# Single and paired changes in an antibody Fv designed against a HicA family toxin

The target was a type II toxin-antitoxin system HicA family toxin from Micrococcales.

Target sequence: MKEAKRGEVEKFLREQGYSVASDKGDHTKWSKPGARSIPLPRHNRISPGVLRSIEKVIGHLPEEWK

Starting Fv, numbered sequentially along each chain (VH and VL): VH: QVQLVQSGAEVKKPGSSVKVSCKASGGTFDMISISWVRQAPGQGLEWMGWIVTNGIFKNYAQKFQGRVIITADESSNTAYMELNSLKSEDTAVYYCAKITYFSDSGSSYSGGSAADIWGQGTMVTVSS VL: DIVLTQTPLSLPVSLGDQASISCRSSQSLLDDDGNNYLHWYLQKPGQSPKLLIYKASNRASGVPDRFSGSGSGTDFTLKISRVEAEDLGVYFCSQILNPDYQTFGAGTKLELK

A model of the two together, with the target as the first chain:
Amino acid sequence: MKEAKRGEVEKFLREQGYSVASDKGDHTKWSKPGARSIPLPRHNRISPGVLRSIEKVIGHLPEEWK
Amino acid sequence: QVQLVQSGAEVKKPGSSVKVSCKASGGTFDMISISWVRQAPGQGLEWMGWIVTNGIFKNYAQKFQGRVIITADESSNTAYMELNSLKSEDTAVYYCAKITYFSDSGSSYSGGSAADIWGQGTMVTVSS
Amino acid sequence: DIVLTQTPLSLPVSLGDQASISCRSSQSLLDDDGNNYLHWYLQKPGQSPKLLIYKASNRASGVPDRFSGSGSGTDFTLKISRVEAEDLGVYFCSQILNPDYQTFGAGTKLELK
């Protein structure tokens, strides 16, 4: 698992039907009806650990992050 | 004013497990990030893992992988750290700390995060 | 793993002295946003660590201006311009280049001569 740029992760979340529900505090909260919310840390790079947690929620990730 | 309150001190036998709680209060936020750090007597700080209180987003230090279980209860803003197969070298004060984002002026993403609020610590003593 | 090396491990001082503590990282802590994700903590005897400096040079709320942080990339310094009794304790540097992963330096004990 490689780290990813925040903009690429946000693009992926939009493609999966997520939208920003809250952009306050320590995370950007991404939400989709019927799914668990994704608390994206406020950082320009997204660690492999956070990407693995996103995969647990969504069920897949783009191949280029693996 | 966020405060972190941890469960009380524990005395454990080798081979047993301990579960330490860390309750966040005094804020109105939905989810927070909690880091777990321990300190053996007279020693430095050792990172154990991290969790968002939604219970799903977590990461463990490689040293503790397989022995540590970090969980959270989102409804109560409480994180838990369970350490299994205790040994005498696990005698330490266990801390939780909130990872807080410090923004730069003018941008939501040009800041960084630091552990700025720490629990009071939980002494875990492992002895026969 | 990002290893942080602190020097010195023990720093004996007289009250009123200037003190200087070094932290060296095995990897650059300077991110694309221009920030250095290196933080300084003070732990007094019997207390939890307290944040002093975040992102290399920013004082946390309530921290006196006699504390200053500097450095970039791999080399960082904490300075205390005039040591006071309440400054005694152990100083740690820490990195959080990513929020889900921390490491700490071994600590520097600031103590009276």

Every structure and binding outcome described here came from computational prediction, not from measurement.

## 1. VH F57G and VH Y109L

As a result of VH F57G and VH Y109L, much of the predicted affinity was lost. In CDR-H2, VH Phe57 had lain against a largely hydrophobic target patch formed by Ile38, Pro39, Val50, Ser53 and Ile54, while VH Tyr109 in CDR-H3 had rested on target Arg6. The variant could not be placed reliably on the target, and neither change could be blamed alone. The starting sequence remained the working design.

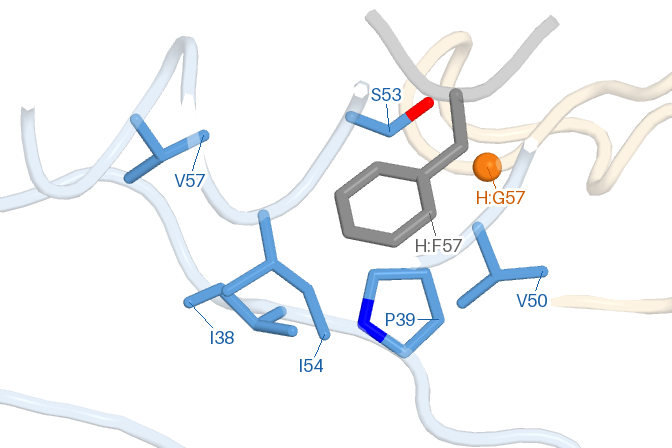
VH F57G beside target Ile38, Pro39, Val50, Ser53 and Ile54, with the old side chain in gray, the new residue in orange and target residues in blue. Each close-up shows one of several predicted models, with close polar atoms joined by dashes; the discussion ignores those that don't recur across predictions.

## 2. VH I99E

The CDR-H3 change VH I99E weakened predicted binding. Isoleucine and glutamate both only grazed target Asp26. Elsewhere, VL Leu97 lost its backbone hydrogen bond to target His43, and VL Pro99 left target Pro41. Contacts at the changed position did not explain the decline, and the variant was set aside.

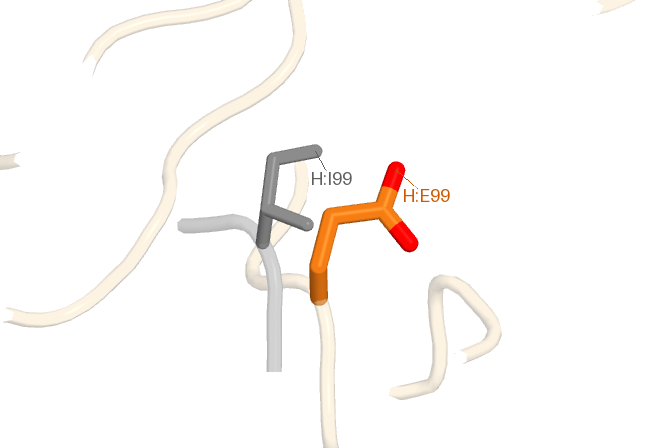
VH I99E, with no target residue close enough to be drawn.

## 3. VH F57Q

VH F57Q was introduced alone, and the computed outcome was a steep decline. No dependable binding geometry emerged. Glutamine offers a flexible polar amide in place of a broad nonpolar ring, so it was probably a poor cover for target Ile38, Pro39, Val50 and Ile54. VH Phe57 was retained.

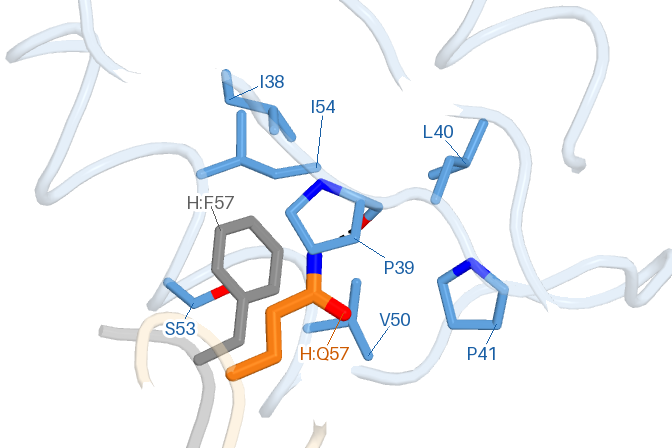
VH F57Q with target residues including Ile38, Pro39, Val50, Ser53 and Ile54.

## 4. VH M31F

Once VH M31F was in the sequence, predicted affinity was higher. In CDR-H1, methionine had touched target Lys29 and Pro39; phenylalanine kept these contacts and also reached target His27. A flat, rigid ring plausibly suited a surface made of histidine and proline rings and a lysine's aliphatic chain. Nearby, VH Asp30 gained a hydrogen bond to target Ser22 and VH Asn54 met target Pro39, although VL Leu97 lost its backbone bond to target His43. This variant became the working design.

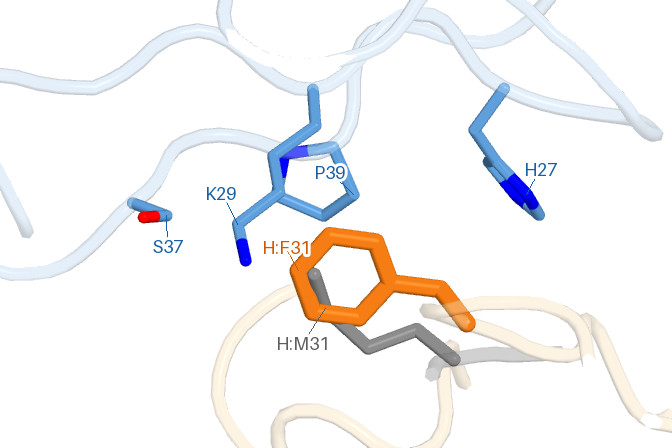
VH M31F with target His27, Lys29, Ser37 and Pro39.

## 5. VH G111S and VL Y37N

As a result of VH G111S and VL Y37N, modelled affinity was gained. VH Gly111 in CDR-H3 had made no lasting target contact, whereas serine brushed target His43 and Asn44. VL Tyr37 in CDR-L1 had leaned on target His43, whereas asparagine had no stable partner on the target.

VH Thr28 and VH Asp30 also settled against target Lys24, and VH Phe31 gained a backbone hydrogen bond to target His27, while VH Tyr101 left target Arg42. The benefit may have come from this wider adjustment and could not be assigned to either change. Both were carried into the working design.

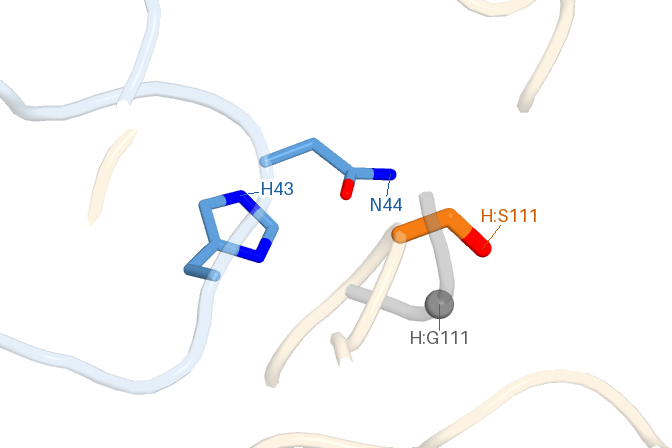
VH G111S near target His43 and Asn44, with the previous binder laid onto the new pose.

## 6. VH I56F

The CDR-H2 change VH I56F weakened computed binding. Isoleucine had contacted target Arg36, and phenylalanine spread further, over target Ile38, Pro39, Ser53, Ile54 and Val57. However, VH Phe57 lost target Ile38, and VH Trp50 lost target Gly49 and Val50. The new ring appeared to compete for a patch that was already occupied, gaining contact at its neighbors' expense. It was not kept.

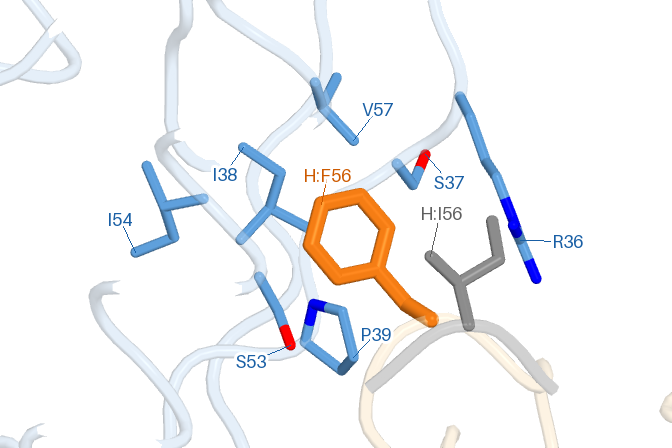
VH I56F with target Arg36, Ile38, Pro39, Ser53, Ile54 and Val57.

## 7. VH Y101N

VH Y101N was made in CDR-H3, and the predicted outcome was a large decline. Tyrosine had lain against target Asp26, Pro41 and His43. Asparagine stayed on Asp26 and formed backbone-mediated hydrogen bonds with it and with target Arg42, but no longer reached Pro41 or His43. VH Phe31 also lost its backbone bond to target His27. The new polar contacts apparently did not replace the ring's coverage, and the change was discarded.

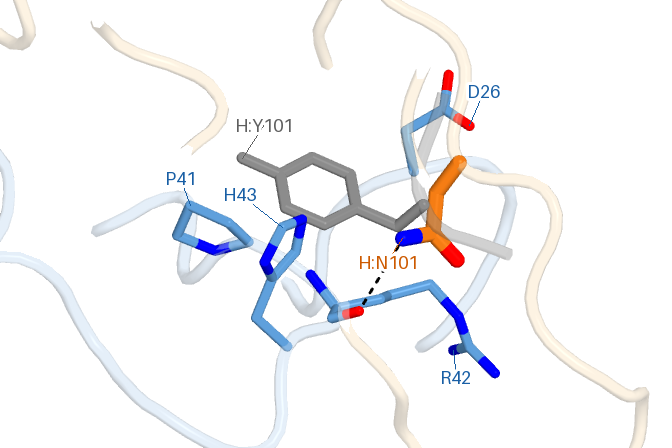
VH Y101N with target Asp26, Pro41, Arg42 and His43.

## 8. VH Y101H

With VH Y101H in the sequence, expected affinity was lower. Like asparagine, histidine contacted target Asp26 and Arg42 while giving up Pro41 and His43. The penalty was smaller, perhaps because histidine preserved some of tyrosine's flat bulk, although a new salt bridge between VH Glu74 and target Arg36 could also have helped. VH Tyr101 stayed.

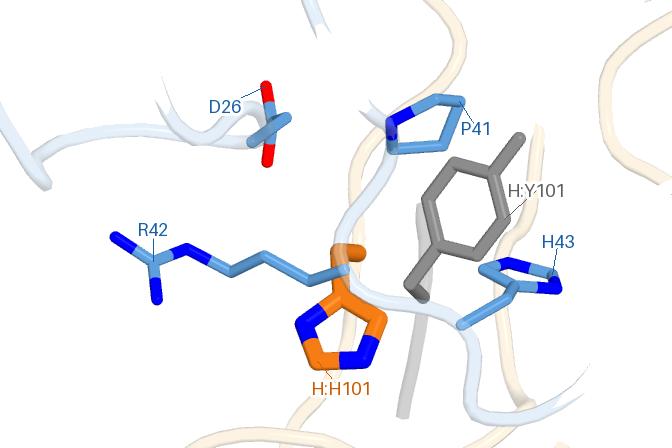
VH Y101H with target Asp26, Pro41, Arg42 and His43.

## 9. VH F31V

As a result of VH F31V, predicted affinity fell. Valine still touched target His27 and Pro39, but lost target Lys29 and the backbone hydrogen bond to His27. In addition, VH Ser33 no longer bonded to target His27, and VH Val52 left target Pro39. The short, branched side chain seemed unable to span this surface, so phenylalanine was retained.

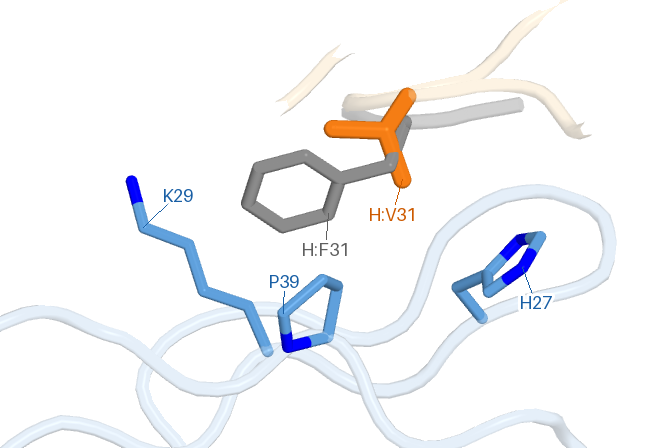
VH F31V with target His27, Lys29 and Pro39.

## 10. VH Y109H and VL D100N

The paired changes VH Y109H and VL D100N greatly weakened modelled binding. VH His109 preserved tyrosine's hydrogen bond and close contact with target Arg6 but did not reach target Arg42. In CDR-L3, VL Asn100 kept aspartate's hydrogen bond to target Ser47 but lost the one to the backbone of target Gly49. VH Ser110 also stopped bonding to target His43. Each seemingly conservative change thus removed an interaction, and their effects could not be separated. Neither was kept.

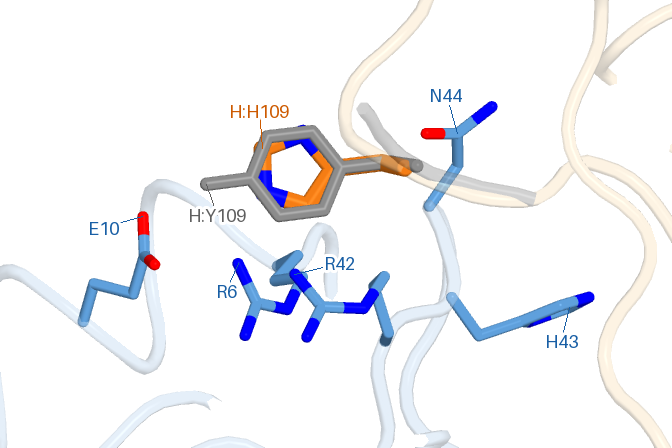
VH Y109H with target Arg6, Glu10, Arg42, His43 and Asn44.

## 11. VH D30E and VH Y101R

VH D30E and VH Y101R were made together, and the computed outcome was a decline. VH Asp30 had bonded to target Ser22 and touched Lys24; the longer glutamate instead formed a salt bridge with target Lys29. VH Arg101 kept target Asp26, lost Pro41 and His43, and bonded to the backbone of target Arg42, bringing like charges close together. Repulsion may have contributed, but neither change was tested alone. The working design was left as it was.

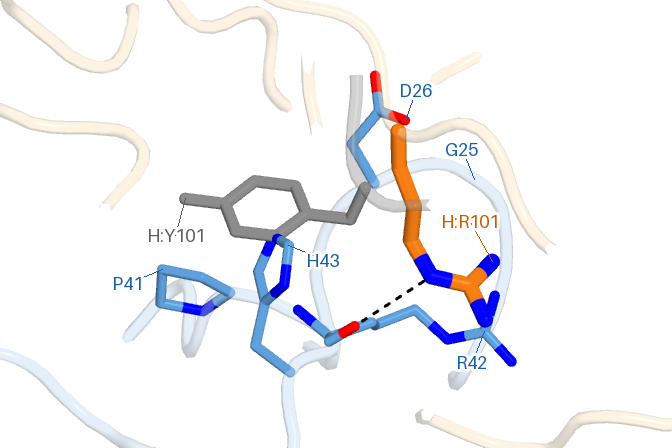
VH Y101R with target Gly25, Asp26, Pro41, Arg42 and His43.

## 12. VH Y109D

Once VH Y109D was in place, predicted affinity was lower. Tyrosine had hydrogen-bonded to target Arg6 and lain against both Arg6 and Arg42, whereas aspartate made no persistent contact despite its complementary charge. Reach and a broad ring face probably mattered more to these arginines than charge alone. The change was dropped.

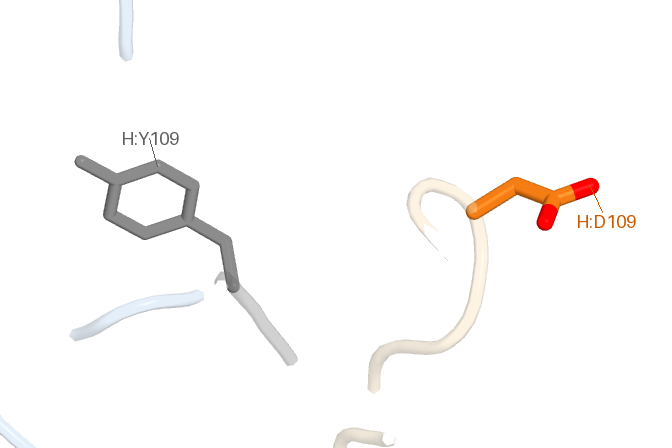
VH Y109D, with the previous binder laid onto the new pose and no target residue close enough to be drawn.

## 13. VH S111D and VL D100G

As a result of VH S111D and VL D100G, modelled affinity dropped sharply. VH Asp111 engaged the target more closely than serine had, touching Asn44 and bonding to the backbone of Arg45. VL Gly100, lacking a side chain, gave up the hydrogen bonds to target Ser47 and Gly49. That loss was a plausible cause, although harm from the new VH aspartate could not be excluded. Both changes were set aside.

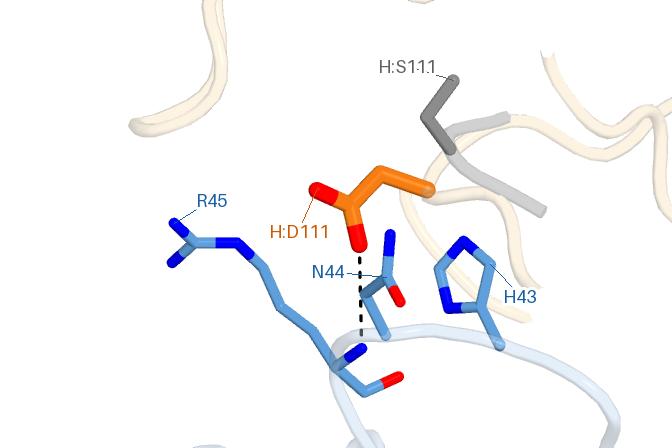
VH S111D with target His43, Asn44 and Arg45.

## 14. VH F31L

The CDR-H1 change VH F31L severely weakened predicted binding. Leucine kept the backbone hydrogen bond to target His27 and the contact with Pro39, but no longer lay against target His27 or Lys29. Together with the valine result, this suggested that hydrophobicity alone could not stand in for the ring. The contacts did not clearly explain why leucine fared worse than valine. VH Phe31 remained.

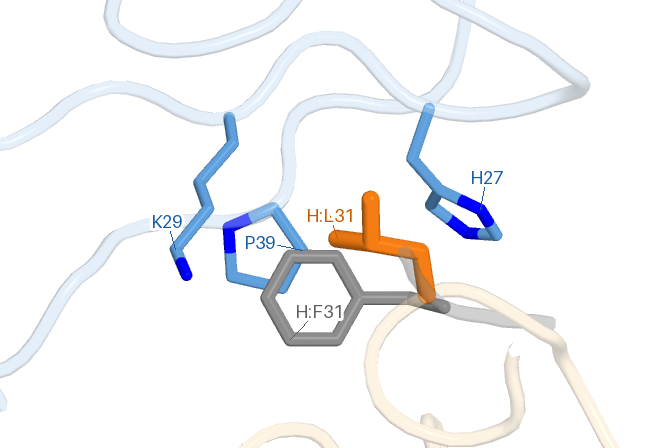
VH F31L with target His27, Lys29 and Pro39.

## 15. VL D100K

VL D100K was introduced, and the predicted outcome was a large decline. Aspartate had bonded to target Ser47 and to the backbone of Gly49, near the start of a helix, where exposed amide groups commonly favor a carboxylate. Lysine could not accept such bonds and lay against target Arg52, placing positive charges side by side. The variant was not adopted.

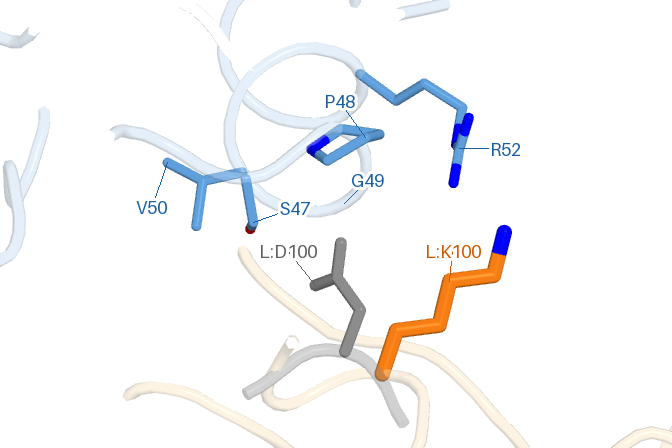
VL D100K with target Ser47, Pro48, Gly49, Val50 and Arg52.

## 16. VL D100L

With VL D100L in the sequence, computed affinity was much lower. Leucine rested on target Gly49 without replacing aspartate's hydrogen bonds, and VH Trp50 lost target Gly49 and Val50, as it had with lysine. Because a neutral side chain also fared so poorly, the missing acceptor seemed a better common explanation than repulsion alone. VL Asp100 was retained.

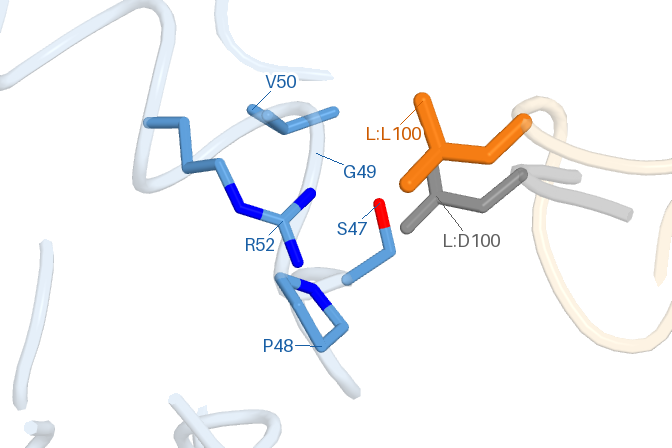
VL D100L with target Ser47, Pro48, Gly49, Val50 and Arg52.

## 17. VH I99E

As a result of VH I99E, now made alongside VH Phe31, VH Ser111 and VL Asn37, predicted affinity was gained. As in variant 2, both the old and new residues only skimmed target Asp26. Elsewhere, framework residue VH Glu74 formed a salt bridge with target Arg36, VH Tyr101 regained target Arg42, and VL Leu97 made a backbone hydrogen bond to target Arg45. Hydrogen bonds from VH Ser33, VH Tyr109 and the VH Ser110 backbone to target His27, Arg6 and His43, respectively, were lost.

Local contacts did not explain the reversal from variant 2, which suggested an indirect effect dependent on the surrounding sequence. The change was kept.

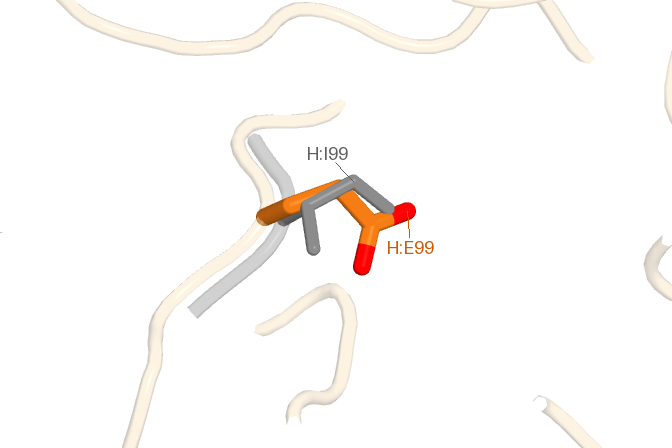
VH I99E, with no target residue near enough to be shown.

## Final design and preferences of the target

Variant 17 was the best design overall, combining VH M31F, VH I99E, VH G111S and VL Y37N. It was predicted to bind far better than the starting Fv, and its interface was modelled with confidence.

Final sequence: VH: QVQLVQSGAEVKKPGSSVKVSCKASGGTFDFISISWVRQAPGQGLEWMGWIVTNGIFKNYAQKFQGRVIITADESSNTAYMELNSLKSEDTAVYYCAKETYFSDSGSSYSSGSAADIWGQGTMVTVSS VL: DIVLTQTPLSLPVSLGDQASISCRSSQSLLDDDGNNNLHWYLQKPGQSPKLLIYKASNRASGVPDRFSGSGSGTDFTLKISRVEAEDLGVYFCSQILNPDYQTFGAGTKLELK

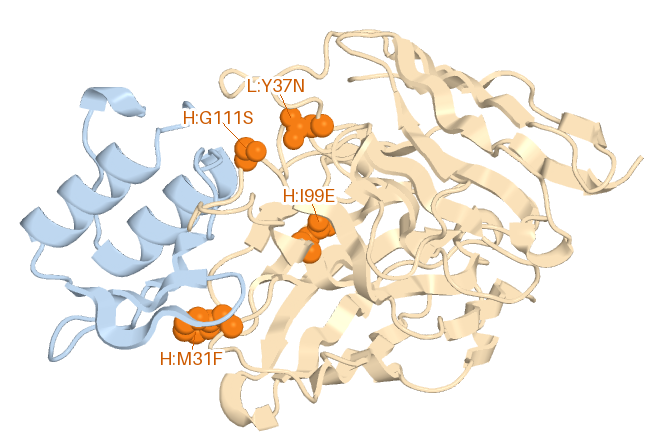
The final complex, with the target in pale blue, the binder in pale orange and side chains that differ from the start as orange spheres.

The predictions favored large aromatic side chains at the main VH contacts. VH Phe57 covered the target's hydrophobic patch around Ile38, Pro39, Val50 and Ile54, and VH Phe31 spanned target His27, Lys29 and Pro39. VH Tyr101 lay across target Asp26 and Pro41 to His43, while VH Tyr109 met target Arg6 and Arg42.

They also favored a short, acidic hydrogen-bond acceptor, VL Asp100, facing target Ser47 and Gly49; every variant that replaced it fared far worse. Complementary charges completed the modelled interface, though these positions were not varied: VH Lys98 paired with target Asp26, VH Glu74 with target Arg36, and VL Asp31 and VL Asp33 with target Arg45. VH Ser111 and VL Asn37 were supported only as a pair, and VH Glu99 only after the other retained changes.

The models argued against shrinking or removing the aromatic rings, crowding VH Phe57 with another ring at VH position 56, and probably placing positive charge beside target Arg42 or Arg52. New contacts often failed to compensate for disturbing established ones. In particular, variants 6 to 16 all lost the contact between VH Trp50 and target Gly49, so it appeared worth preserving, although its own contribution was never isolated.